Mutating an antibody Fv against RsfS

A tryptophan sits on a strand of the ribosomal silencing factor RsfS from Eubacteriales, at a site it shares with phenylalanines, leucines and several charged residues. RsfS is our target, and our binder is an antibody Fv.

Target sequence: MVDKKILDLATQIAGILEEKKAQDVRIFRVADRTVIADYFVIATGTSSTHVKALTDEVEFKLGEEGKYPTHSEGYDHAGWIVLDYDSILVHVFQKDSREFFKLEKLWADAEEIKSHMDAKKEGNGK

Starting design: VH: QVQLKQSGPGLVAPSQSLSITCTVSGFSDSSYVTSWVRQPPGKGLEWLGVIWLGQITNYNSALKSRLTISKDNSKSQVFLKMNSLQSEDTARYYCASGSIDSQRFDYWGQGTSVTVSA VL: DVLMTQSPLSLPVSLGDQASISCRSSQSLLSSNGNNLLEWYLQKPGQSPKLLIYKASNRASGVPNRFSGSGSGTDFTLKISRVEAEDLGVYYCFQNYGITDTFGGGTKLEIK

Predicted complex (target, then binder):
Amino acid sequence: MVDKKILDLATQIAGILEEKKAQDVRIFRVADRTVIADYFVIATGTSSTHVKALTDEVEFKLGEEGKYPTHSEGYDHAGWIVLDYDSILVHVFQKDSREFFKLEKLWADAEEIKSHMDAKKEGNGK
Amino acid sequence: QVQLKQSGPGLVAPSQSLSITCTVSGFSDSSYVTSWVRQPPGKGLEWLGVIWLGQITNYNSALKSRLTISKDNSKSQVFLKMNSLQSEDTARYYCASGSIDSQRFDYWGQGTSVTVSA
Amino acid sequence: DVLMTQSPLSLPVSLGDQASISCRSSQSLLSSNGNNLLEWYLQKPGQSPKLLIYKASNRASGVPNRFSGSGSGTDFTLKISRVEAEDLGVYYCFQNYGITDTFGGGTKLEIK
């Protein structure tokens, strides 16, 4: 496990996404599986507009703390947007894209961080 | 128009490394996916791996320990590196790309013929 | 890994005949959103592969309507309603459903 500061940031990003009603927000520790990041934060938006809004909110909130992505990809189409915060890759998908690319299956044996999944999140009830 | 142009060596000594560059042009942005595929002489196609957004890669299970796929978005280039080449790695190597939303490989490079011999 | 099995390995035909090529996968290629993640490629002699069919039945841009794909789950078929000389070559099925992607072994379409 790497720096607690990085995990706290990944958890903060997941919280921002959950507050903006992203679906199925998950955090994976990937530091021992790949060199591209220490954590993936993965979320689903309900439309291309929602995917853009989710990533815009992450960038806005982190920007207020002086934190900016070093790289981003996929904004124009918004089927899959990546925000690269060096040690953390944020992946926001539309549902079809998430199912096709299967990132969580690729790292199925990686440690999933579940502390951000508090009981207050709305569930299956209607 | 999307075009994939490949460059790289033709002859490689055993135990050495292969490096092939695929230069990708004509996509409206960098949101494209690139796979590498090889074909030994007289044999079928073998998928080697893929690179997605965020430098995320996935590899053929049998070859994973010898493969590295990377890209440089500023130069619109995708790279294949393969270590520890042996005679059975003699093949034509292709890159193939498609936009992220198409989920298929519409565009193929011309192929790079690689021969591994003493 | 998903195993892809093609038959026949070689398919001799006369020009104008219908041709039918089978592809079978070791596990279902049907995704949760209803797409069969199966593609067909043609490689003519000395050329790069060319996409013919994606998602089992959709023709790629510029592919003649004499090519059709069908099937679901584990069993897929490519049909050519009237074979032309330009259709000769090796046909490959390909899956991108599994964690890794795999090609079938190929079917050579040849005259006679």

Binder residues are labelled heavy or light and numbered sequentially along each chain. Every structure and binding effect here is computed rather than measured, and may be mistaken. Each design is made from the parent sequence, meaning the best one so far.

Heavy Ser31 in CDR-H1 hydrogen-bonds to the backbone of target Gly74, while heavy Ile56 in CDR-H2 nestles among target Phe40, Trp80, Leu89, His91, Leu103 and Trp107. After heavy S31E + I56L, does the Fv bind more or less avidly?

Prediction: Far less avidly, it seems. The design has no reliable modelled placement on the target, and neither mutation can be blamed alone. We keep the parent sequence.

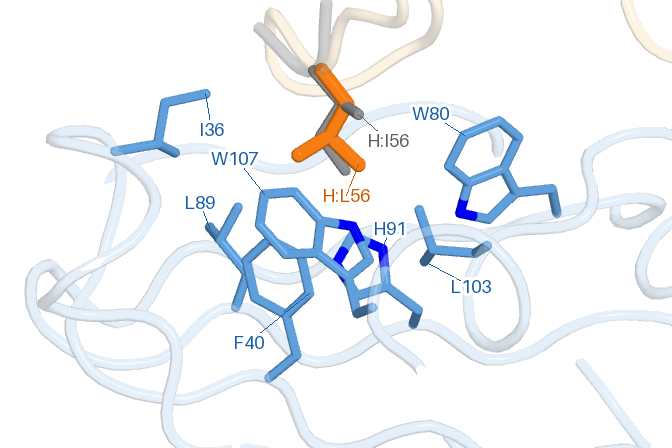
Heavy I56L, old side chain gray and new orange, with target Ile36, Phe40, Trp80, Leu89, His91, Leu103 and Trp107 in blue. Throughout, dashed lines are the polar contacts of just the one model drawn; the text counts only contacts that most of the models share.

Heavy Asn58 in CDR-H2 rests against target Leu106. Judge the heavy N58W design: does binding drop?

Prediction: No, it holds steady. The tryptophan reaches target Trp107 as well as Leu106, but hydrogen bonds lost elsewhere may offset the added packing. The mutation is left behind.

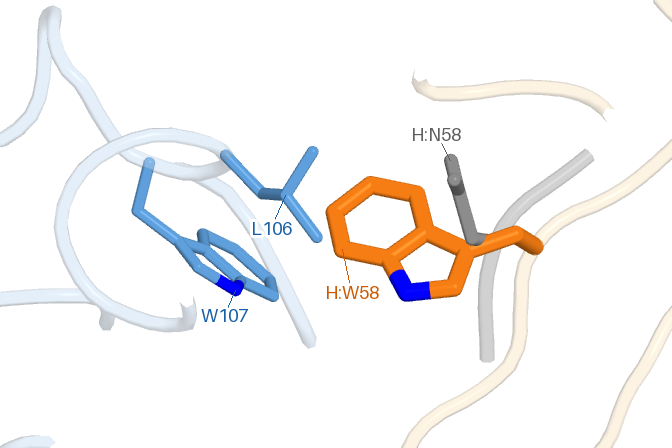
Heavy N58W beside target Leu106 and Trp107.

Heavy Val33 in CDR-H1 only grazes target Phe101, and light Ser31 in CDR-L1 makes no lasting contact. Could heavy V33I + light S31D cost the binder some of its grip?

Prediction: No, the grip tightens. Heavy Ile33 and Gln103 now both press against target Phe101, although heavy Lys71 loses its salt bridge to target Glu73. Light Asp31 finds no steady partner, so fuller hydrophobic packing is a plausible reason, but the mutations are not tested separately. Both enter the parent sequence.

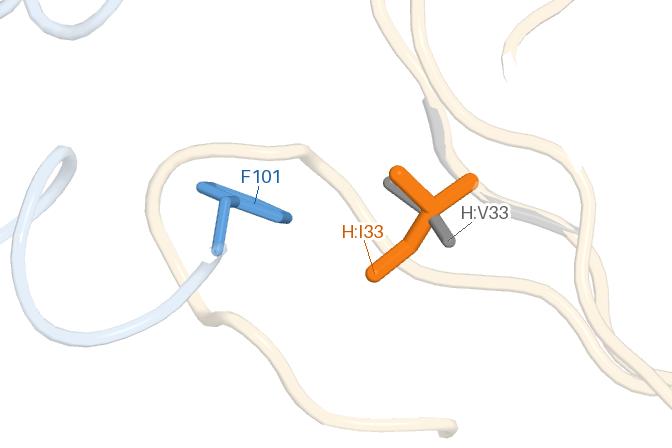
Heavy V33I beside target Phe101.

In this parent sequence, heavy Ile56 lies against target Trp80, Leu103 and Trp107. Does heavy I56T do anything to binding at all?

Prediction: Yes, it weakens it greatly, and no trustworthy bound arrangement emerges. Threonine is smaller and carries a hydroxyl, probably a poor match for such greasy neighbours. Isoleucine stays.

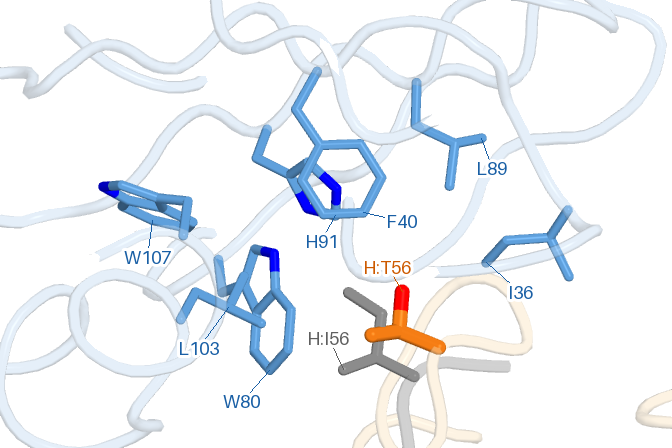
Heavy I56T among target residues including Trp80, Leu103 and Trp107.

Heavy Leu53 in CDR-H2 touches target Glu73, Trp80 and Val82, and heavy Ile100 in CDR-H3 touches target His77, Trp80 and Phe101. After heavy L53F + I100T, is binding more or less avid?

Prediction: Less avid, it seems. Heavy Phe53 keeps the old contacts and adds target Gly74, whereas heavy Thr100 retains only target Phe101. Heavy Ile56 also leaves target Trp80, so thinner coverage of that ring may be the cost, though either mutation could be responsible. Neither is kept.

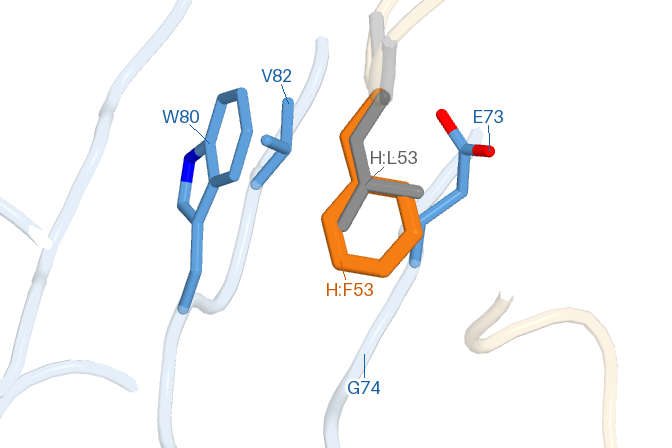
Heavy L53F with target Glu73, Gly74, Trp80 and Val82.

Heavy Leu53 and Ile56 share target Trp80, the former also meeting target Glu73 and Val82, the latter target Leu103 and Trp107. Judge heavy L53H + I56Y: does binding drop?

Prediction: Yes, it drops sharply, leaving no dependable complex to inspect. Rings bearing polar groups may fit badly where aliphatic side chains sat. The parent sequence stands.

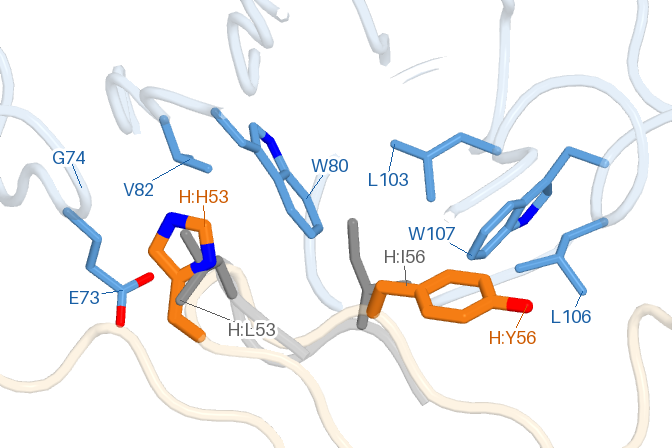
Heavy L53H + I56Y laid onto the earlier design's pose, with target Glu73, Gly74, Trp80, Val82, Leu103, Leu106 and Trp107.

Heavy Gly54 in CDR-H2 hydrogen-bonds through its backbone to target Glu73, and heavy Gln103 in CDR-H3 leans on target Phe100 and Phe101. Could heavy G54Y + Q103Y loosen the grip?

Prediction: No, the grip stays about as before. Both tyrosines preserve those contacts. Heavy Tyr54 adds target His71, Val82, Leu89 and a hydrogen bond to Asp84, while heavy Tyr103 hydrogen-bonds to target Ser97. Losses at target Gly74 and His77 may cancel the gains. Neither mutation goes forward.

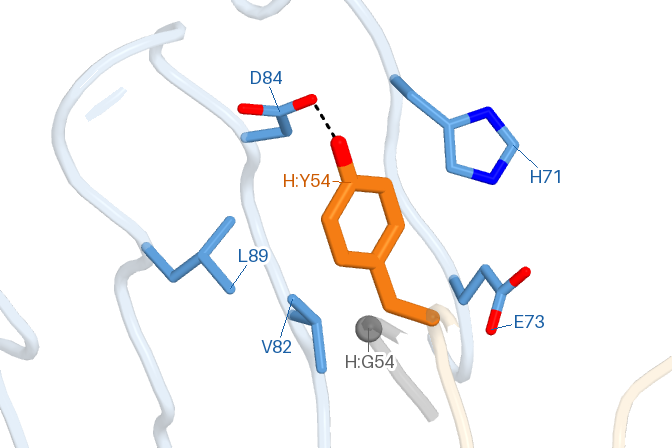
Heavy G54Y with target His71, Glu73, Val82, Asp84 and Leu89.

Heavy Ile33 sits against target Phe101. Does heavy I33Y do anything to binding?

Prediction: Not really, it's neutral. Tyrosine meets the same ring, suggesting that either side chain supplies enough surface there. We retain isoleucine.

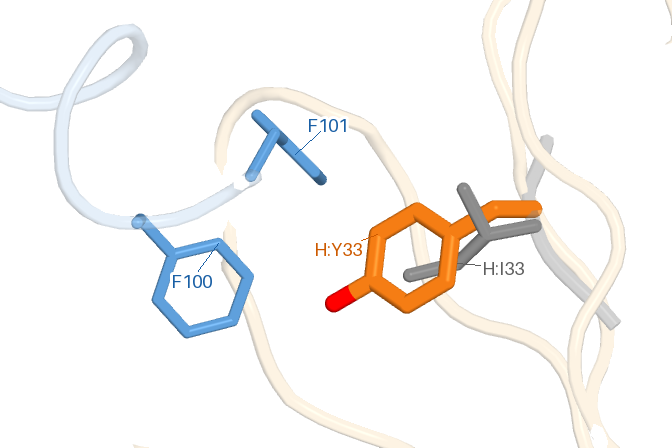
Heavy I33Y beside target Phe100 and Phe101.

Light Tyr97 in CDR-L3 now just brushes target Lys102. After light Y97W, does the Fv bind more or less avidly?

Prediction: Less avidly, it seems. Tryptophan makes only glancing contact with target Lys102 and Lys105, which does not explain the loss. Tyrosine stays.

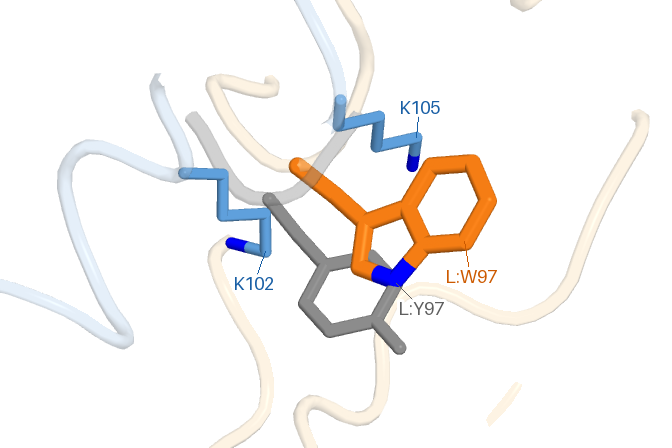
Light Y97W near target Lys102 and Lys105.

Return to heavy Leu53, lying across target Glu73, Trp80 and Val82. Judge heavy L53D: does binding drop?

Prediction: Yes, it drops steeply, and the Fv cannot be placed with any certainty. Aspartate probably both gives up hydrophobic packing and brings a negative charge up against target Glu73. We keep leucine.

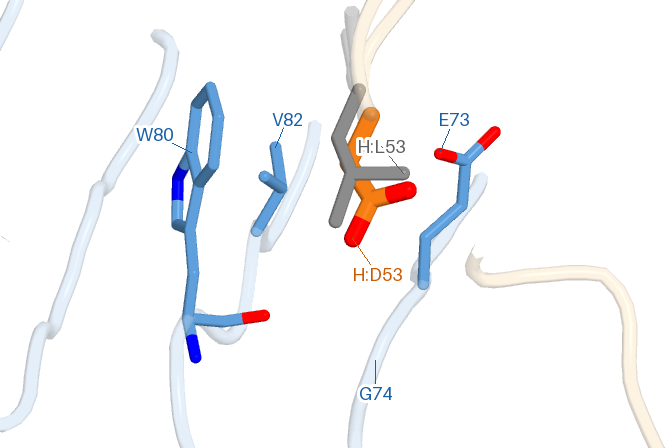
Heavy L53D with target Glu73, Gly74, Trp80 and Val82.

Heavy Trp52 in CDR-H2 spans target Trp80, Phe101, Leu103 and Leu106. Could heavy W52L cost the binder some of its grip?

Prediction: No, the grip tightens greatly. Leucine touches only target Trp80 and Phe101, and heavy Ile56 loses target Trp80, so the contacts alone do not explain the gain. Perhaps the bulky indole crowded an already aromatic surface. The mutation joins the parent sequence.

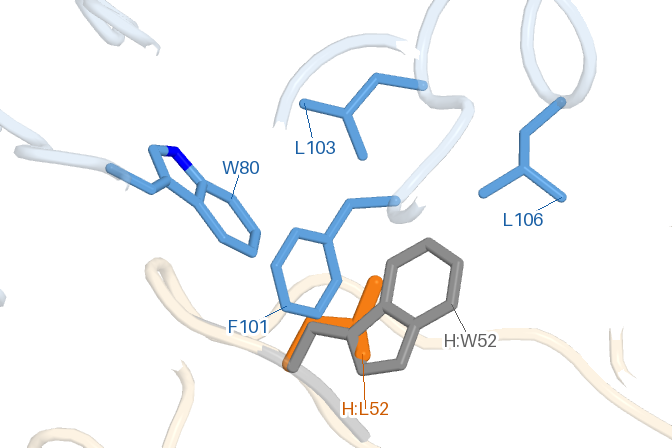
Heavy W52L with target Trp80, Phe101, Leu103 and Leu106.

Heavy Asn58 still rests on target Leu106. Does heavy N58D do anything to binding at all?

Prediction: Yes, it weakens it. That contact survives, but light Ser32 loses a backbone hydrogen bond to target Glu99. Since uncharged tryptophan is tolerated here in an earlier design, a charge beside the target's leucine may be the trouble. Asparagine remains.

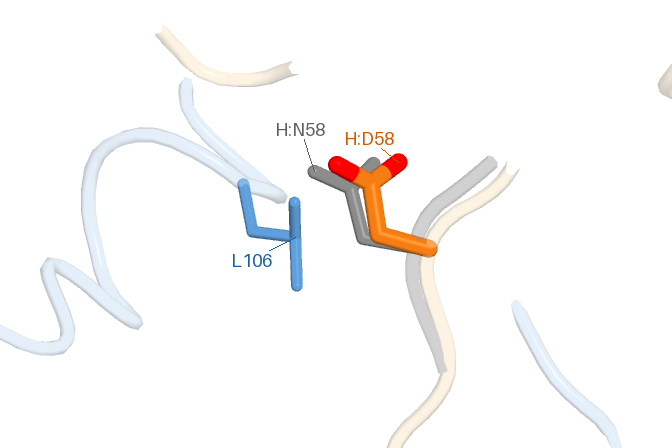
Heavy N58D beside target Leu106.

Light Asp31 now lies near target Glu99, negative beside negative. After light D31R, is binding more or less avid?

Prediction: Apparently neither; binding looks unchanged. Arginine settles against target Glu99 but also approaches target Lys102 and Lys105, perhaps trading one repulsion for another. Aspartate stays.

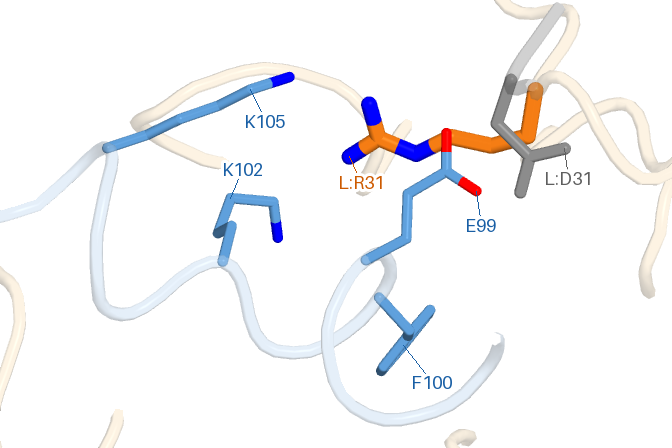
Light D31R with target Glu99, Phe100, Lys102 and Lys105.

Heavy Gly54 offers target Glu73 a backbone hydrogen bond. Judge heavy G54A: does binding drop?

Prediction: No, it climbs. The bond persists and no new contact appears to account for the gain. Alanine restricts the backbone more than glycine does, so it may steady the loop. The parent sequence takes this mutation.

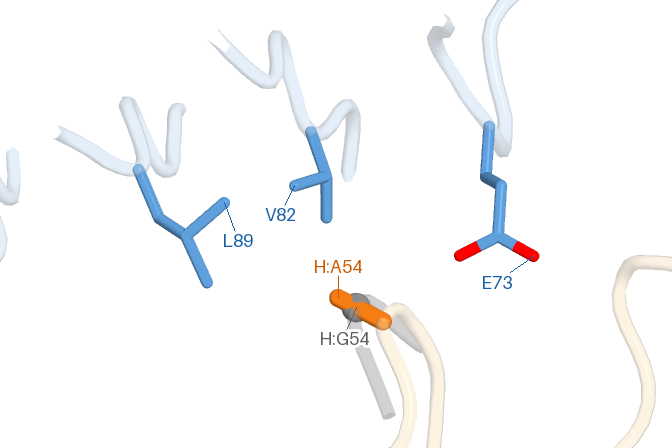
Heavy G54A with target Glu73, Val82 and Leu89.

In the altered CDR-H2, heavy Ile56 contacts target Leu103 and Trp107. Could heavy I56T cost some grip in this setting?

Prediction: Yes, the grip loosens greatly. This time the modelled complex shows threonine holding target Trp107 but losing Leu103, which supports the idea that this position needs nonpolar bulk. Isoleucine is retained.

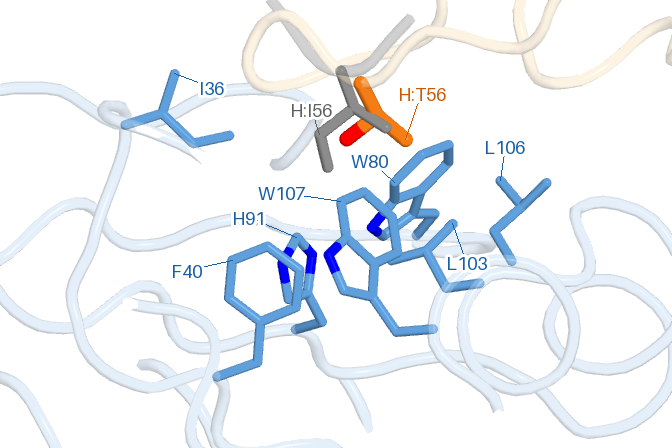
Heavy I56T among target residues including Trp80, Leu103, Leu106 and Trp107.

Light Tyr97 skims target Lys102 and Lys105. Does light Y97K do anything to binding?

Prediction: Not really, it's neutral. The new lysine sits near the like charge of target Lys105, but such flexible side chains can presumably avoid each other. The parent sequence is unchanged.

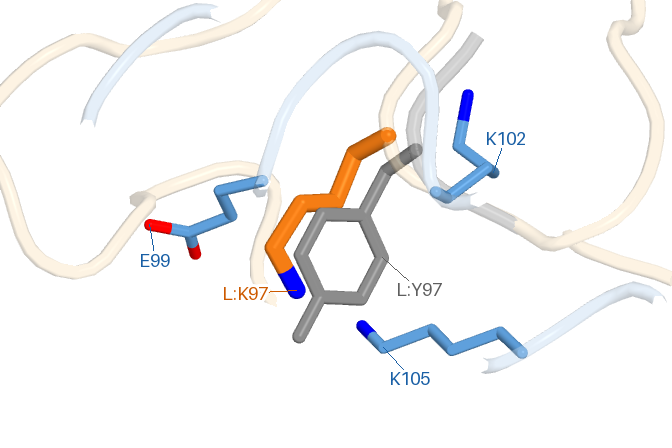
Light Y97K near target Glu99, Lys102 and Lys105.

Heavy Ile100 now meets target His77 and Phe101. After heavy I100V, does the Fv bind more or less avidly?

Prediction: Apparently neither; binding looks much the same. Valine touches target Trp80 and Phe101. Elsewhere, packing gained on target Val82 and Trp80 may balance contacts lost at target His77. The mutation is not adopted.

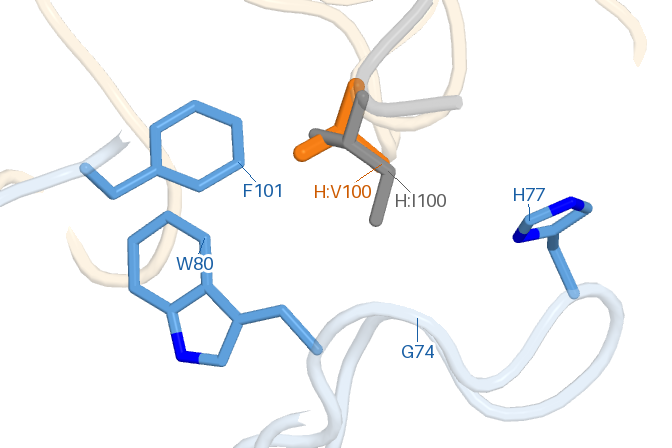
Heavy I100V with target Gly74, His77, Trp80 and Phe101.

The best design overall carries heavy V33I + W52L + G54A and light S31D. It is predicted to bind far better than the start, with a confidently modelled interface.

Final design: VH: QVQLKQSGPGLVAPSQSLSITCTVSGFSDSSYITSWVRQPPGKGLEWLGVILLAQITNYNSALKSRLTISKDNSKSQVFLKMNSLQSEDTARYYCASGSIDSQRFDYWGQGTSVTVSA VL: DVLMTQSPLSLPVSLGDQASISCRSSQSLLDSNGNNLLEWYLQKPGQSPKLLIYKASNRASGVPNRFSGSGSGTDFTLKISRVEAEDLGVYYCFQNYGITDTFGGGTKLEIK

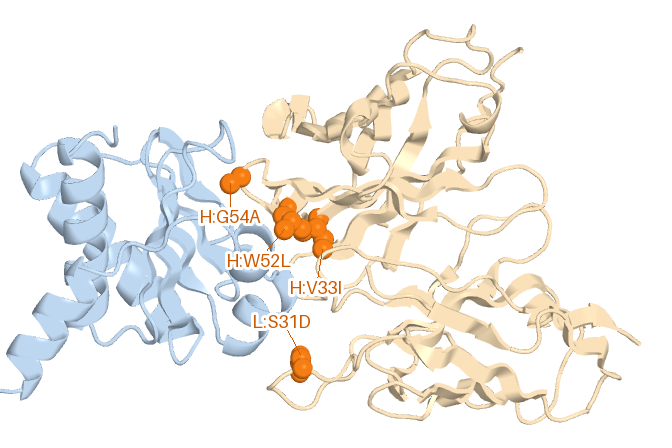
The whole final complex, target pale blue and binder pale orange, with side chains that differ from the start as orange spheres.

What, then, does this target want? The predictions favor medium-sized aliphatic side chains from CDR-H2 on the hydrophobic surface around target Trp80: leucine rather than tryptophan at heavy 52, leucine at heavy 53, and isoleucine at heavy 56, facing target Leu103 and Trp107. At heavy 54 they prefer alanine to glycine, with the backbone bond to target Glu73 intact. Around target Phe101 there is more latitude, with isoleucine or tyrosine serving at heavy 33 and isoleucine or valine at heavy 100. In the model, heavy Asp101 holds target His77 while light Leu37 and Asn96 cover target Phe100, though no design tests those positions.

The predictions argue against aspartate at heavy 53 or 58, threonine at heavy 56 and tryptophan at light 97. Introducing positive charge at light 31 or 97, beside the target's mixed charges, brings no expected gain. Nor do larger aromatic residues help merely by touching more of the target: the computed outcomes favor a good fit over a broad reach.